A nanobody against a DUF3788 family protein

The surface this nanobody covered was a patchwork of aromatic side chains on strands, leucines on a helix, and several prolines in the surrounding loops. It belonged to our target, a DUF3788 family protein from Rhodospirillales. Every structure here was modelled, and every verdict on binding was a prediction drawn from those models, with nothing measured.

The target sequence: MALFSSADDKNESAAAPVDPAWVRSAKGHFNRLIYLEPDEIGLSGQGGVYVIWHKGVRPQWLYAGSTGDLGRTLVQALDNEDIYSYEPRGGLWCTWSFIRPEYRDGAVLYLRRLLKTVIPPHPGDEIDENKVQPVPVLPPG

The starting nanobody: EVQLVESGGGVVQPGGSLRLSCVASRITVSSLNVAWYRQTPGNQRDWLATIQSDGYKNYADSVKGRFTVSRDNAKNTVYLQMNSLRPEDTALYYCRDLTTPYWGQGTLVTVSS

Modelled complex:
Amino acid sequence: MALFSSADDKNESAAAPVDPAWVRSAKGHFNRLIYLEPDEIGLSGQGGVYVIWHKGVRPQWLYAGSTGDLGRTLVQALDNEDIYSYEPRGGLWCTWSFIRPEYRDGAVLYLRRLLKTVIPPHPGDEIDENKVQPVPVLPPG
Amino acid sequence: EVQLVESGGGVVQPGGSLRLSCVASRITVSSLNVAWYRQTPGNQRDWLATIQSDGYKNYADSVKGRFTVSRDNAKNTVYLQMNSLRPEDTALYYCRDLTTPYWGQGTLVTVSS
Repeated sequence: MALFSSADDKNESAAAPVDPAWVRSAKGHFNRLIYLEPDEIGLSGQGGVYVIWHKGVRPQWLYAGSTGDLGRTLVQALDNEDIYSYEPRGGLWCTWSFIRPEYRDGAVLYLRRLLKTVIPPHPGDEIDENKVQPVPVLPPG
Repeated sequence: EVQLVESGGGVVQPGGSLRLSCVASRITVSSLNVAWYRQTPGNQRDWLATIQSDGYKNYADSVKGRFTVSRDNAKNTVYLQMNSLRPEDTALYYCRDLTTPYWGQGTLVTVSS
């Protein structure tokens, strides 16, 4: 009976996380939120999953969410004081992935748990953890 | 401030084993989600394995069955046990606290005859 070796090992049977191909600029860097120009990079009307963080001495993952319109959502994030208040701390950075709609809530749930993003879900952006299966995806970076 | 420091890298022959350590300071390692990555020059870092605070583990297909991630709370350390090493495992290895967007200095592993 190998009960002790298999207790932690039961969690090893899950499928490996999928690489969602987090978008970077042509130079290979993630984008600054305040300099983002969604129409120029084809984001308007494109859906997916996004992540926002700040850099500086004590960087933090701020928010993970999904949307039907990445361009509108990322620009509107600058109007959210809970997010924008971090800009002076080393700047706001962002990335996204064009994850298909059926996987978006699962990916966001997984990322919020994995990264422990510090800003709680906005009203209407909550995920019912009893109904949504986490979708393992690799974090940005 | 939380800091993870990698150690245990070195030179090993093909088929050999090596155990890497990831030591936390100023916070208990059991509260962290910790992942191991590796990087070769000119490439992005490749994810290898994660151990979450609740003990959940997962592995990249390329290392499943050869590498094992574990945690020793008494020593405040996460380990990566690497067995059956191959020349393609040669890389700079990083452990990462997934709750922050930081990278450490890494520890070098060279697999060569």

Residues were numbered sequentially along each chain, not by an antibody scheme. At the outset, much of the contact came from the binder's CDR3 loop. Its Pro101 nestled against the target's Trp53, Pro59, Gln60 and Trp61. Its Leu98 rested on target Leu114 and made a backbone hydrogen bond to Trp61, while its Arg96 bonded to the backbone of target Pro140. CDR1 and CDR2 met the target around Leu114, and the framework's Trp47 lay on target Pro17 and Leu138. This design was our first reference, the best design so far against which a variant was judged.

1. The binder bearing Ser53 to Gly and Lys57 to Thr, both in CDR2, was predicted to engage the target far less tightly than the reference. Ser53 had only grazed target Lys116, and Lys57 had no steady partner. The variant could not be placed reliably on the target, and such sparse contacts did not explain why. Neither mutation was kept.

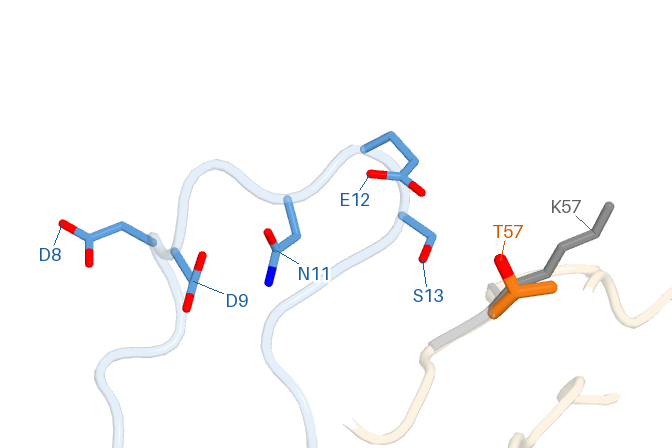
Binder Lys57 to Thr near target Asp8, Asp9 and Glu12, with the old side chain gray, the new one orange and target residues blue. Each close-up shows one of several predicted models, with close polar atoms joined by dashes; the discussion ignores those that don't recur across predictions.

2. With Lys57 to Thr alone, the binder was expected to bind less tightly, and the reference stood. Again, no dependable arrangement emerged. Lysine might have offered a loose attraction to the acidic stretch near the target's N-terminus, but no lasting contact supported that idea.

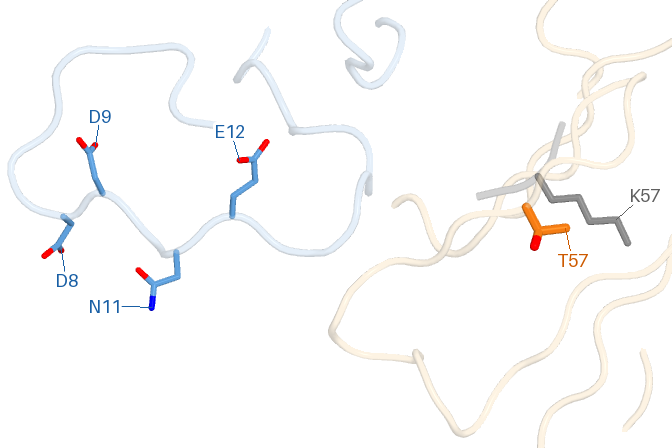
Binder Lys57 to Thr, with target Asp8, Asp9, Asn11 and Glu12.

3. The variant with Thr99 to Ser and Pro101 to Ile, in CDR3, looked in the model like a far worse binder than the reference. Thr99 had leaned on target Leu115 and Lys116, and Pro101 on the patch around Trp53 and Trp61. With no trustworthy complex and two mutations at once, this result could not apportion the blame. The pair was dropped.

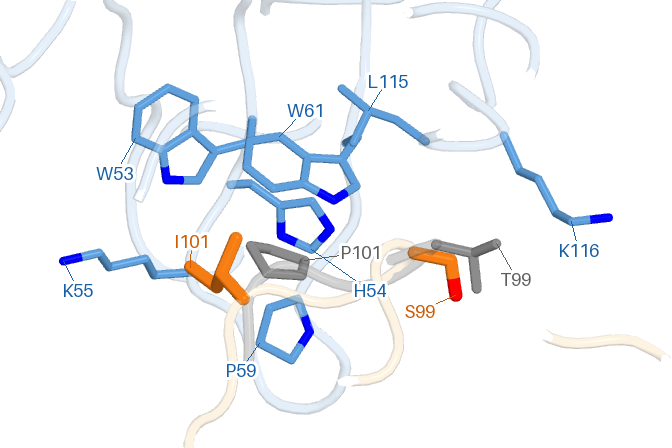
Binder Pro101 to Ile and Thr99 to Ser, with target Trp53, Pro59, Trp61, Leu115 and Lys116.

4. The next mutation was Tyr102 to Met in CDR3, and the computed verdict was strongly stabilizing for binding. Tyrosine had rested on target Pro59 and hydrogen-bonded to the backbone of Gly56. Methionine gave up that bond but held on to Pro59. Elsewhere, the binder's framework Gln44 gained a hydrogen bond to target Arg24, and its Trp47 reached target Ala16. Perhaps a flexible, nonpolar side chain suited the proline surface and let the whole nanobody settle better. Met102 entered the reference.

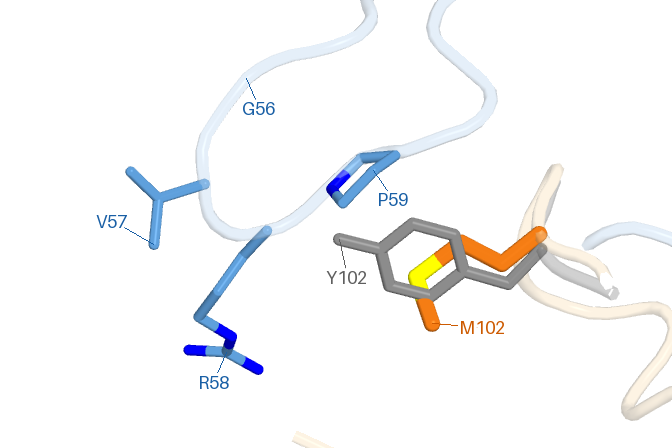
Binder Tyr102 to Met, with target Gly56, Val57, Arg58 and Pro59.

5. The binder bearing Pro101 to Gly and Met102 to Tyr was predicted to hold the target far less tightly than the reference. Both original residues had touched target Pro59, with Pro101 also meeting the tryptophans. The variant found no convincing placement. Removing the proline ring and restoring the tyrosine could each have contributed, and neither was carried forward.

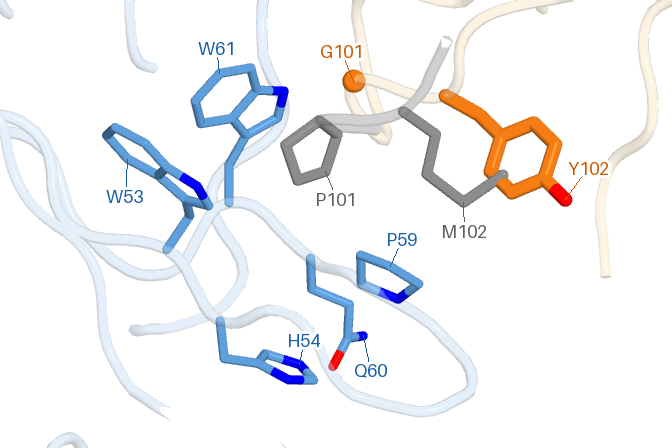
Binder Pro101 to Gly and Met102 to Tyr, laid onto the earlier design's pose, with target Trp53, Pro59 and Trp61.

6. With Tyr56 to Met in CDR2 and Thr99 to Ile in CDR3, the binder was expected to bind much less tightly. Position 56 merely traded a glancing touch on target Ala14 for one on Asn11. Ile99 kept target Lys116 but lost Leu115, and binder Trp47 slipped off target Ala16. The bulkier isoleucine may have fitted poorly at the end of the target's helix, though its effect was not isolated. The reference stayed.

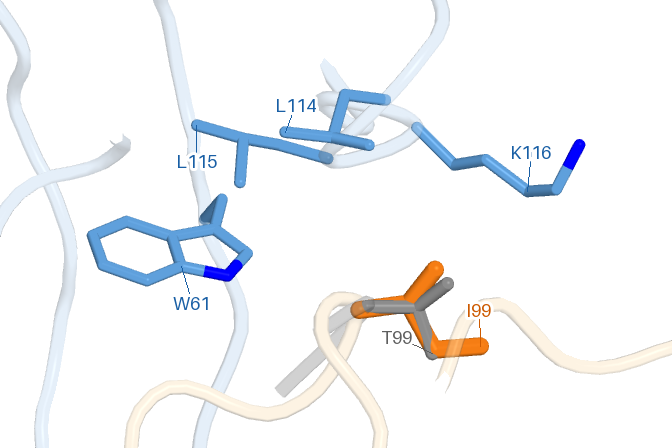
Binder Thr99 to Ile, with target Trp61, Leu114, Leu115 and Lys116.

7. The Pro101 to Phe variant looked, by prediction, like a far worse binder than the reference. Phenylalanine kept target Trp53 and Trp61 but left Pro59 and Gln60 for Phe30, Pro140 and Gly141. Binder Asn33 gained a hydrogen bond to the backbone of target Arg113, yet the framework lost its hold on target Arg24 and Ala16. An aromatic ring is a natural partner for tryptophans, but this one seemed to shift the binder at the expense of other contacts. Proline remained.

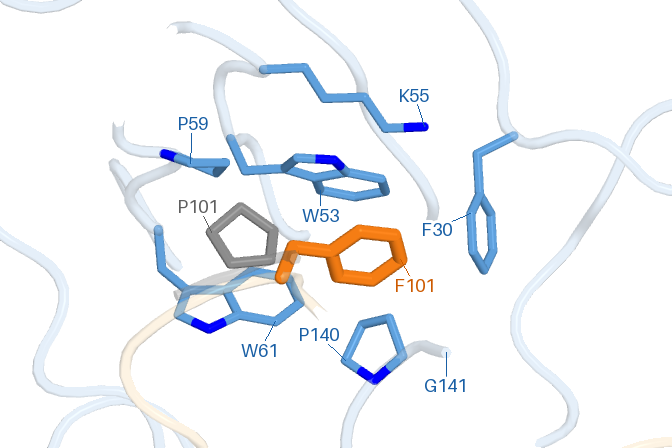
Binder Pro101 to Phe, with target Phe30, Trp53, Trp61, Pro140 and Gly141.

8. For Thr99 to Met, the predicted verdict was strongly destabilizing for binding. Threonine had fitted against target Leu115 and Lys116, whereas the methionine variant gave no reliable complex to inspect. Since this mutation came alone, it suggested that the site had little room for a long side chain, even a flexible one. It was set aside.

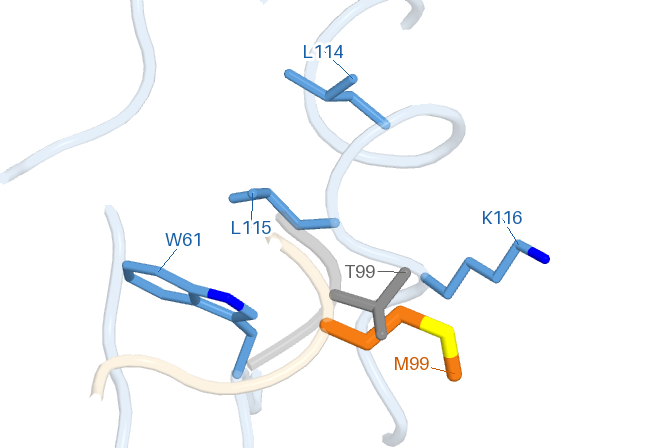
Binder Thr99 to Met, with target Trp61, Leu114, Leu115 and Lys116.

9. The binder bearing Gln52 to Glu in CDR2 and Thr99 to Ser in CDR3 was predicted to engage the target more tightly than the reference. In that reference, Gln52 only brushed target Tyr110 and Leu114. Glutamate formed a hydrogen bond to Tyr110, and a carboxylate is a good acceptor for a tyrosine hydroxyl. Serine, a methyl group smaller than threonine, kept target Lys116 and let go of Leu115. The new bond was a plausible source of the gain, but neither mutation could take the credit alone. Both joined the reference.

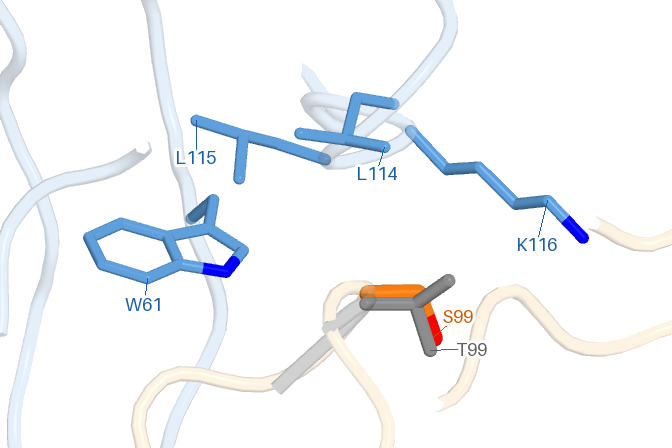
Binder Thr99 to Ser, with target Trp61, Leu114, Leu115 and Lys116.

10. With Pro101 to Ile, the binder was expected to bind far less tightly. Isoleucine touched the same target residues, Trp53, Pro59, Gln60 and Trp61, while the binder's framework Trp103 lost target Gly141. So nonpolar contact alone seemed insufficient. Proline's ring also restrains the backbone, which may have held CDR3 and the adjoining framework in place. The reference was unchanged.

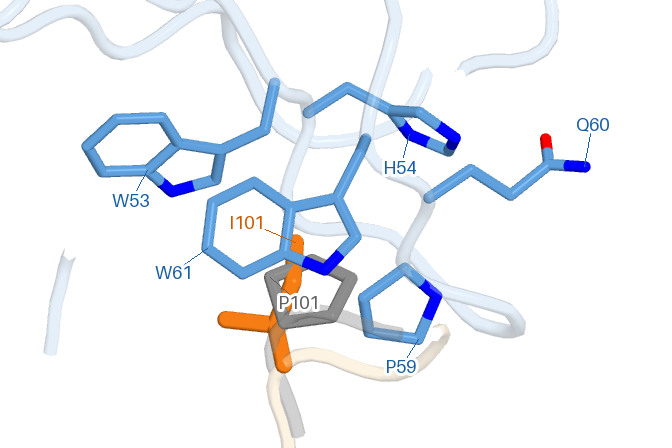
Binder Pro101 to Ile, with target Trp53, His54, Pro59, Gln60 and Trp61.

11. The variant with Leu98 to Phe and Ser99 to Arg came out of the modelling as a much worse binder than the reference. Leu98 had bridged target Trp61 and Leu114, and Ser99 had sat against Lys116. The new arrangement was too uncertain to read. Two larger side chains could have crowded CDR3, and arginine would have brought positive charge near a lysine. Both were discarded.

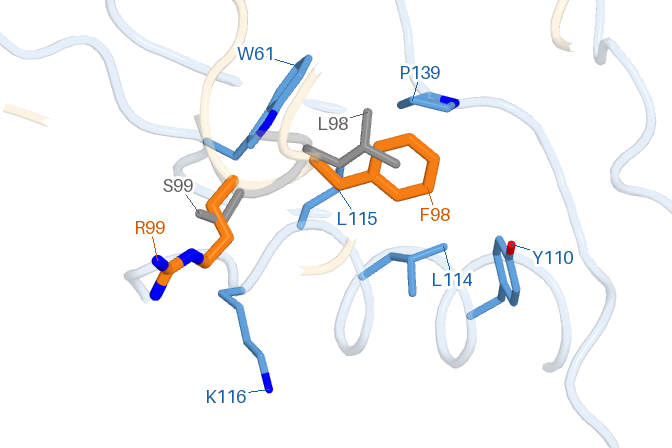
Binder Leu98 to Phe and Ser99 to Arg, with target Trp61, Tyr110, Leu114 and Lys116.

12. Then came Glu52 to Ile and Arg96 to Thr, together computed to be strongly destabilizing for binding. Glu52 had hydrogen-bonded to target Tyr110, and Arg96 to the backbone of Pro140. Isoleucine's side chain cannot make such a bond, and threonine lacks arginine's reach. Losing either link might have mattered, but the variant had no credible placement in which to check. Neither mutation was retained.

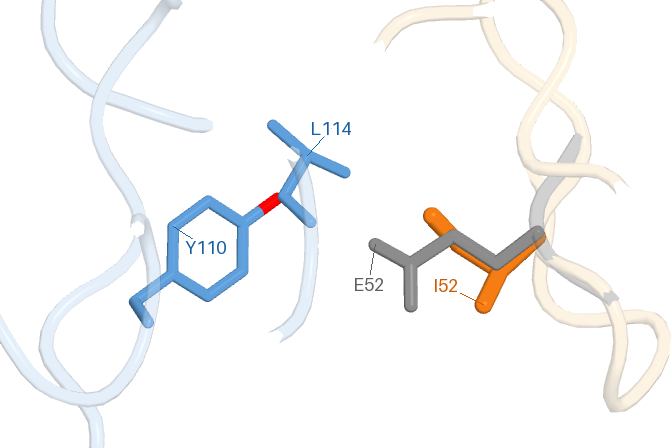
Binder Glu52 to Ile, laid onto the earlier design's pose, with target Tyr110 and Leu114.

13. The binder bearing Pro101 to Leu was predicted to engage the target far less tightly than the reference. Leucine preserved proline's partners, and binder Asn58 even gained a hydrogen bond to target Ser13. However, binder Arg96 lost its bond to target Pro140, binder Thr100 lost its backbone bond to target Trp61, and binder Gln44 no longer lay against target Arg24. Once more, replacing proline appeared to disturb the interface beyond its own site, and the reference stood.

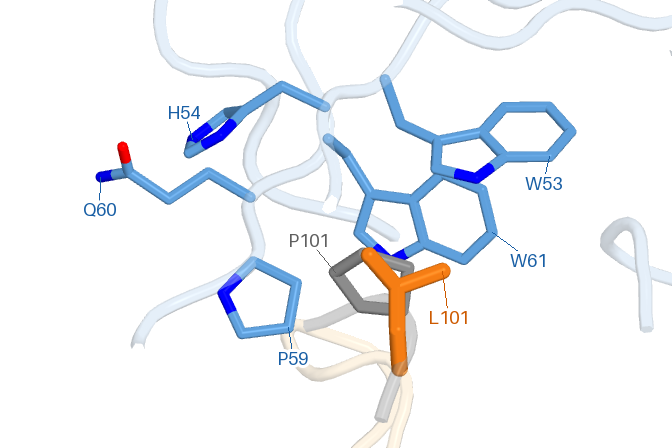
Binder Pro101 to Leu, with target Trp53, His54, Pro59, Gln60 and Trp61.

14. With Ser99 to Asn and Thr100 to Leu, both in CDR3, the binder was expected to bind less tightly. Asparagine still met target Lys116. Leu100 lacked threonine's backbone bond to target Trp61 and only skimmed that residue and Pro59. In CDR1, binder Ser31 also lost its backbone bond to Lys116. These changes could not tell us which mutation was responsible, and the pair was not adopted.

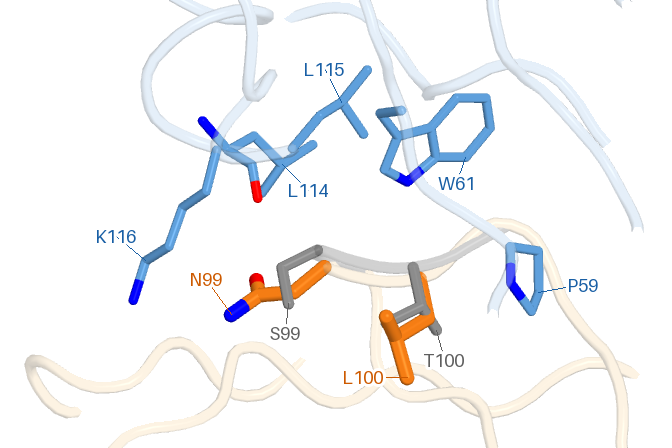
Binder Ser99 to Asn and Thr100 to Leu, with target Pro59, Trp61 and Lys116.

15. The variant with Tyr56 to Asn and Thr100 to Leu looked, in the prediction, like a better binder than the reference. Tyr56 had lightly touched target Ser13 and Ala15, and asparagine found no regular partner. Leu100 again only skimmed Pro59 and Trp61, and the same backbone bonds to target Trp61 and Lys116 disappeared, so the contacts did not explain the gain. Because the previous variant shared Leu100, the difference between them pointed to having Asn56, keeping Ser99, or both. Asn56 and Leu100 were carried forward.

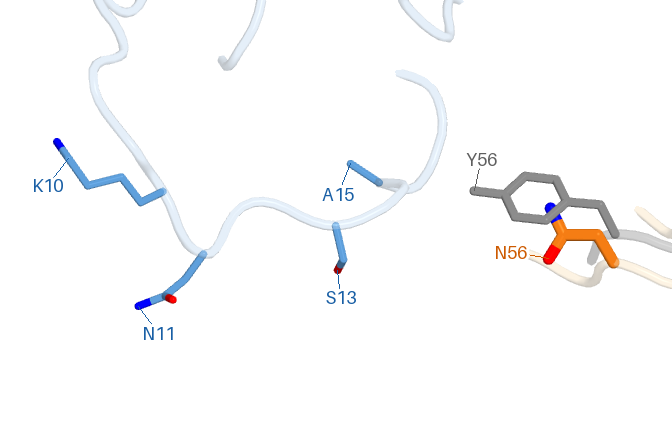
Binder Tyr56 to Asn, with target Lys10, Asn11, Ser13 and Ala15.

16. For Pro101 to Gly on its own, the modelled verdict was strongly destabilizing for binding. Glycine removed the ring that had sat against target Trp53, Pro59, Gln60 and Trp61, and no well-defined complex emerged. Lost packing and a floppier backbone were both likely costs. The reference kept its proline.

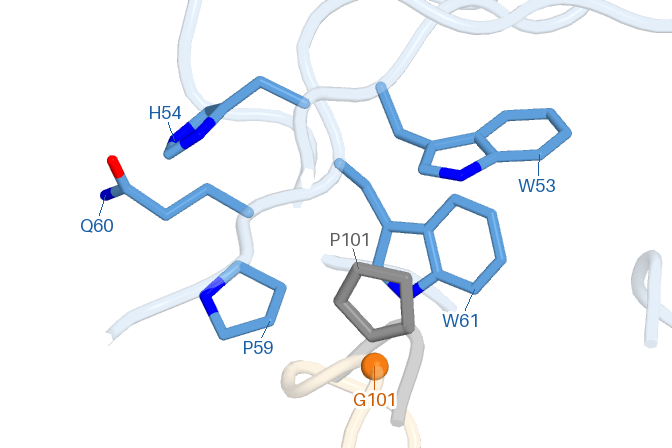
Binder Pro101 to Gly, with target Trp53, His54, Pro59, Gln60 and Trp61.

The best design overall was therefore variant 15, carrying Gln52 to Glu, Tyr56 to Asn, Thr99 to Ser, Thr100 to Leu and Tyr102 to Met. It was predicted to bind far better than the starting nanobody, and its interface was modelled with confidence.

Its sequence: EVQLVESGGGVVQPGGSLRLSCVASRITVSSLNVAWYRQTPGNQRDWLATIESDGNKNYADSVKGRFTVSRDNAKNTVYLQMNSLRPEDTALYYCRDLSLPMWGQGTLVTVSS

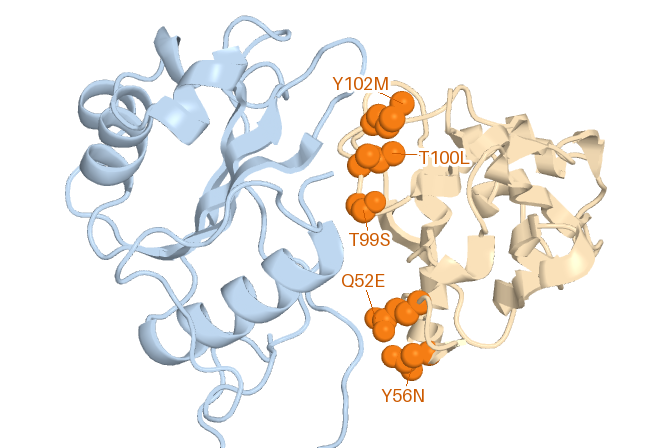
The whole final complex, with the target pale blue, the binder pale orange and the side chains that differ from the start as orange spheres.

So what did this target want from a binder? Above all, the predictions favored proline at binder position 101, against the target's Trp53, Pro59, Gln60 and Trp61. Next to it, they strongly preferred methionine to tyrosine at 102, on target Pro59. At 99, beside target Lys116, they leaned toward a small side chain, serine or threonine. Binder Leu98 on target Leu114 and binder Arg96 reaching the backbone of Pro140 also carried the interface, although each was only changed alongside another mutation.

Around that core, binder Asn33 met target Leu114 and binder Asn58 met Ala16 and Pro17. The framework contributed too, with Gln44 on target Arg24 and Gly28, Trp47 on Pro17 and Leu138, and Trp103 on Gly141. The binder's Glu52, Asn56 and Leu100 were favored only as members of pairs, and the bond from Glu52 to target Tyr110 was not among the final model's main contacts. What the predictions argued against was extra bulk at 99, threonine in place of Lys57, and, most consistently, trading Pro101 for either glycine or a larger hydrophobic residue, even one that touched the same patch.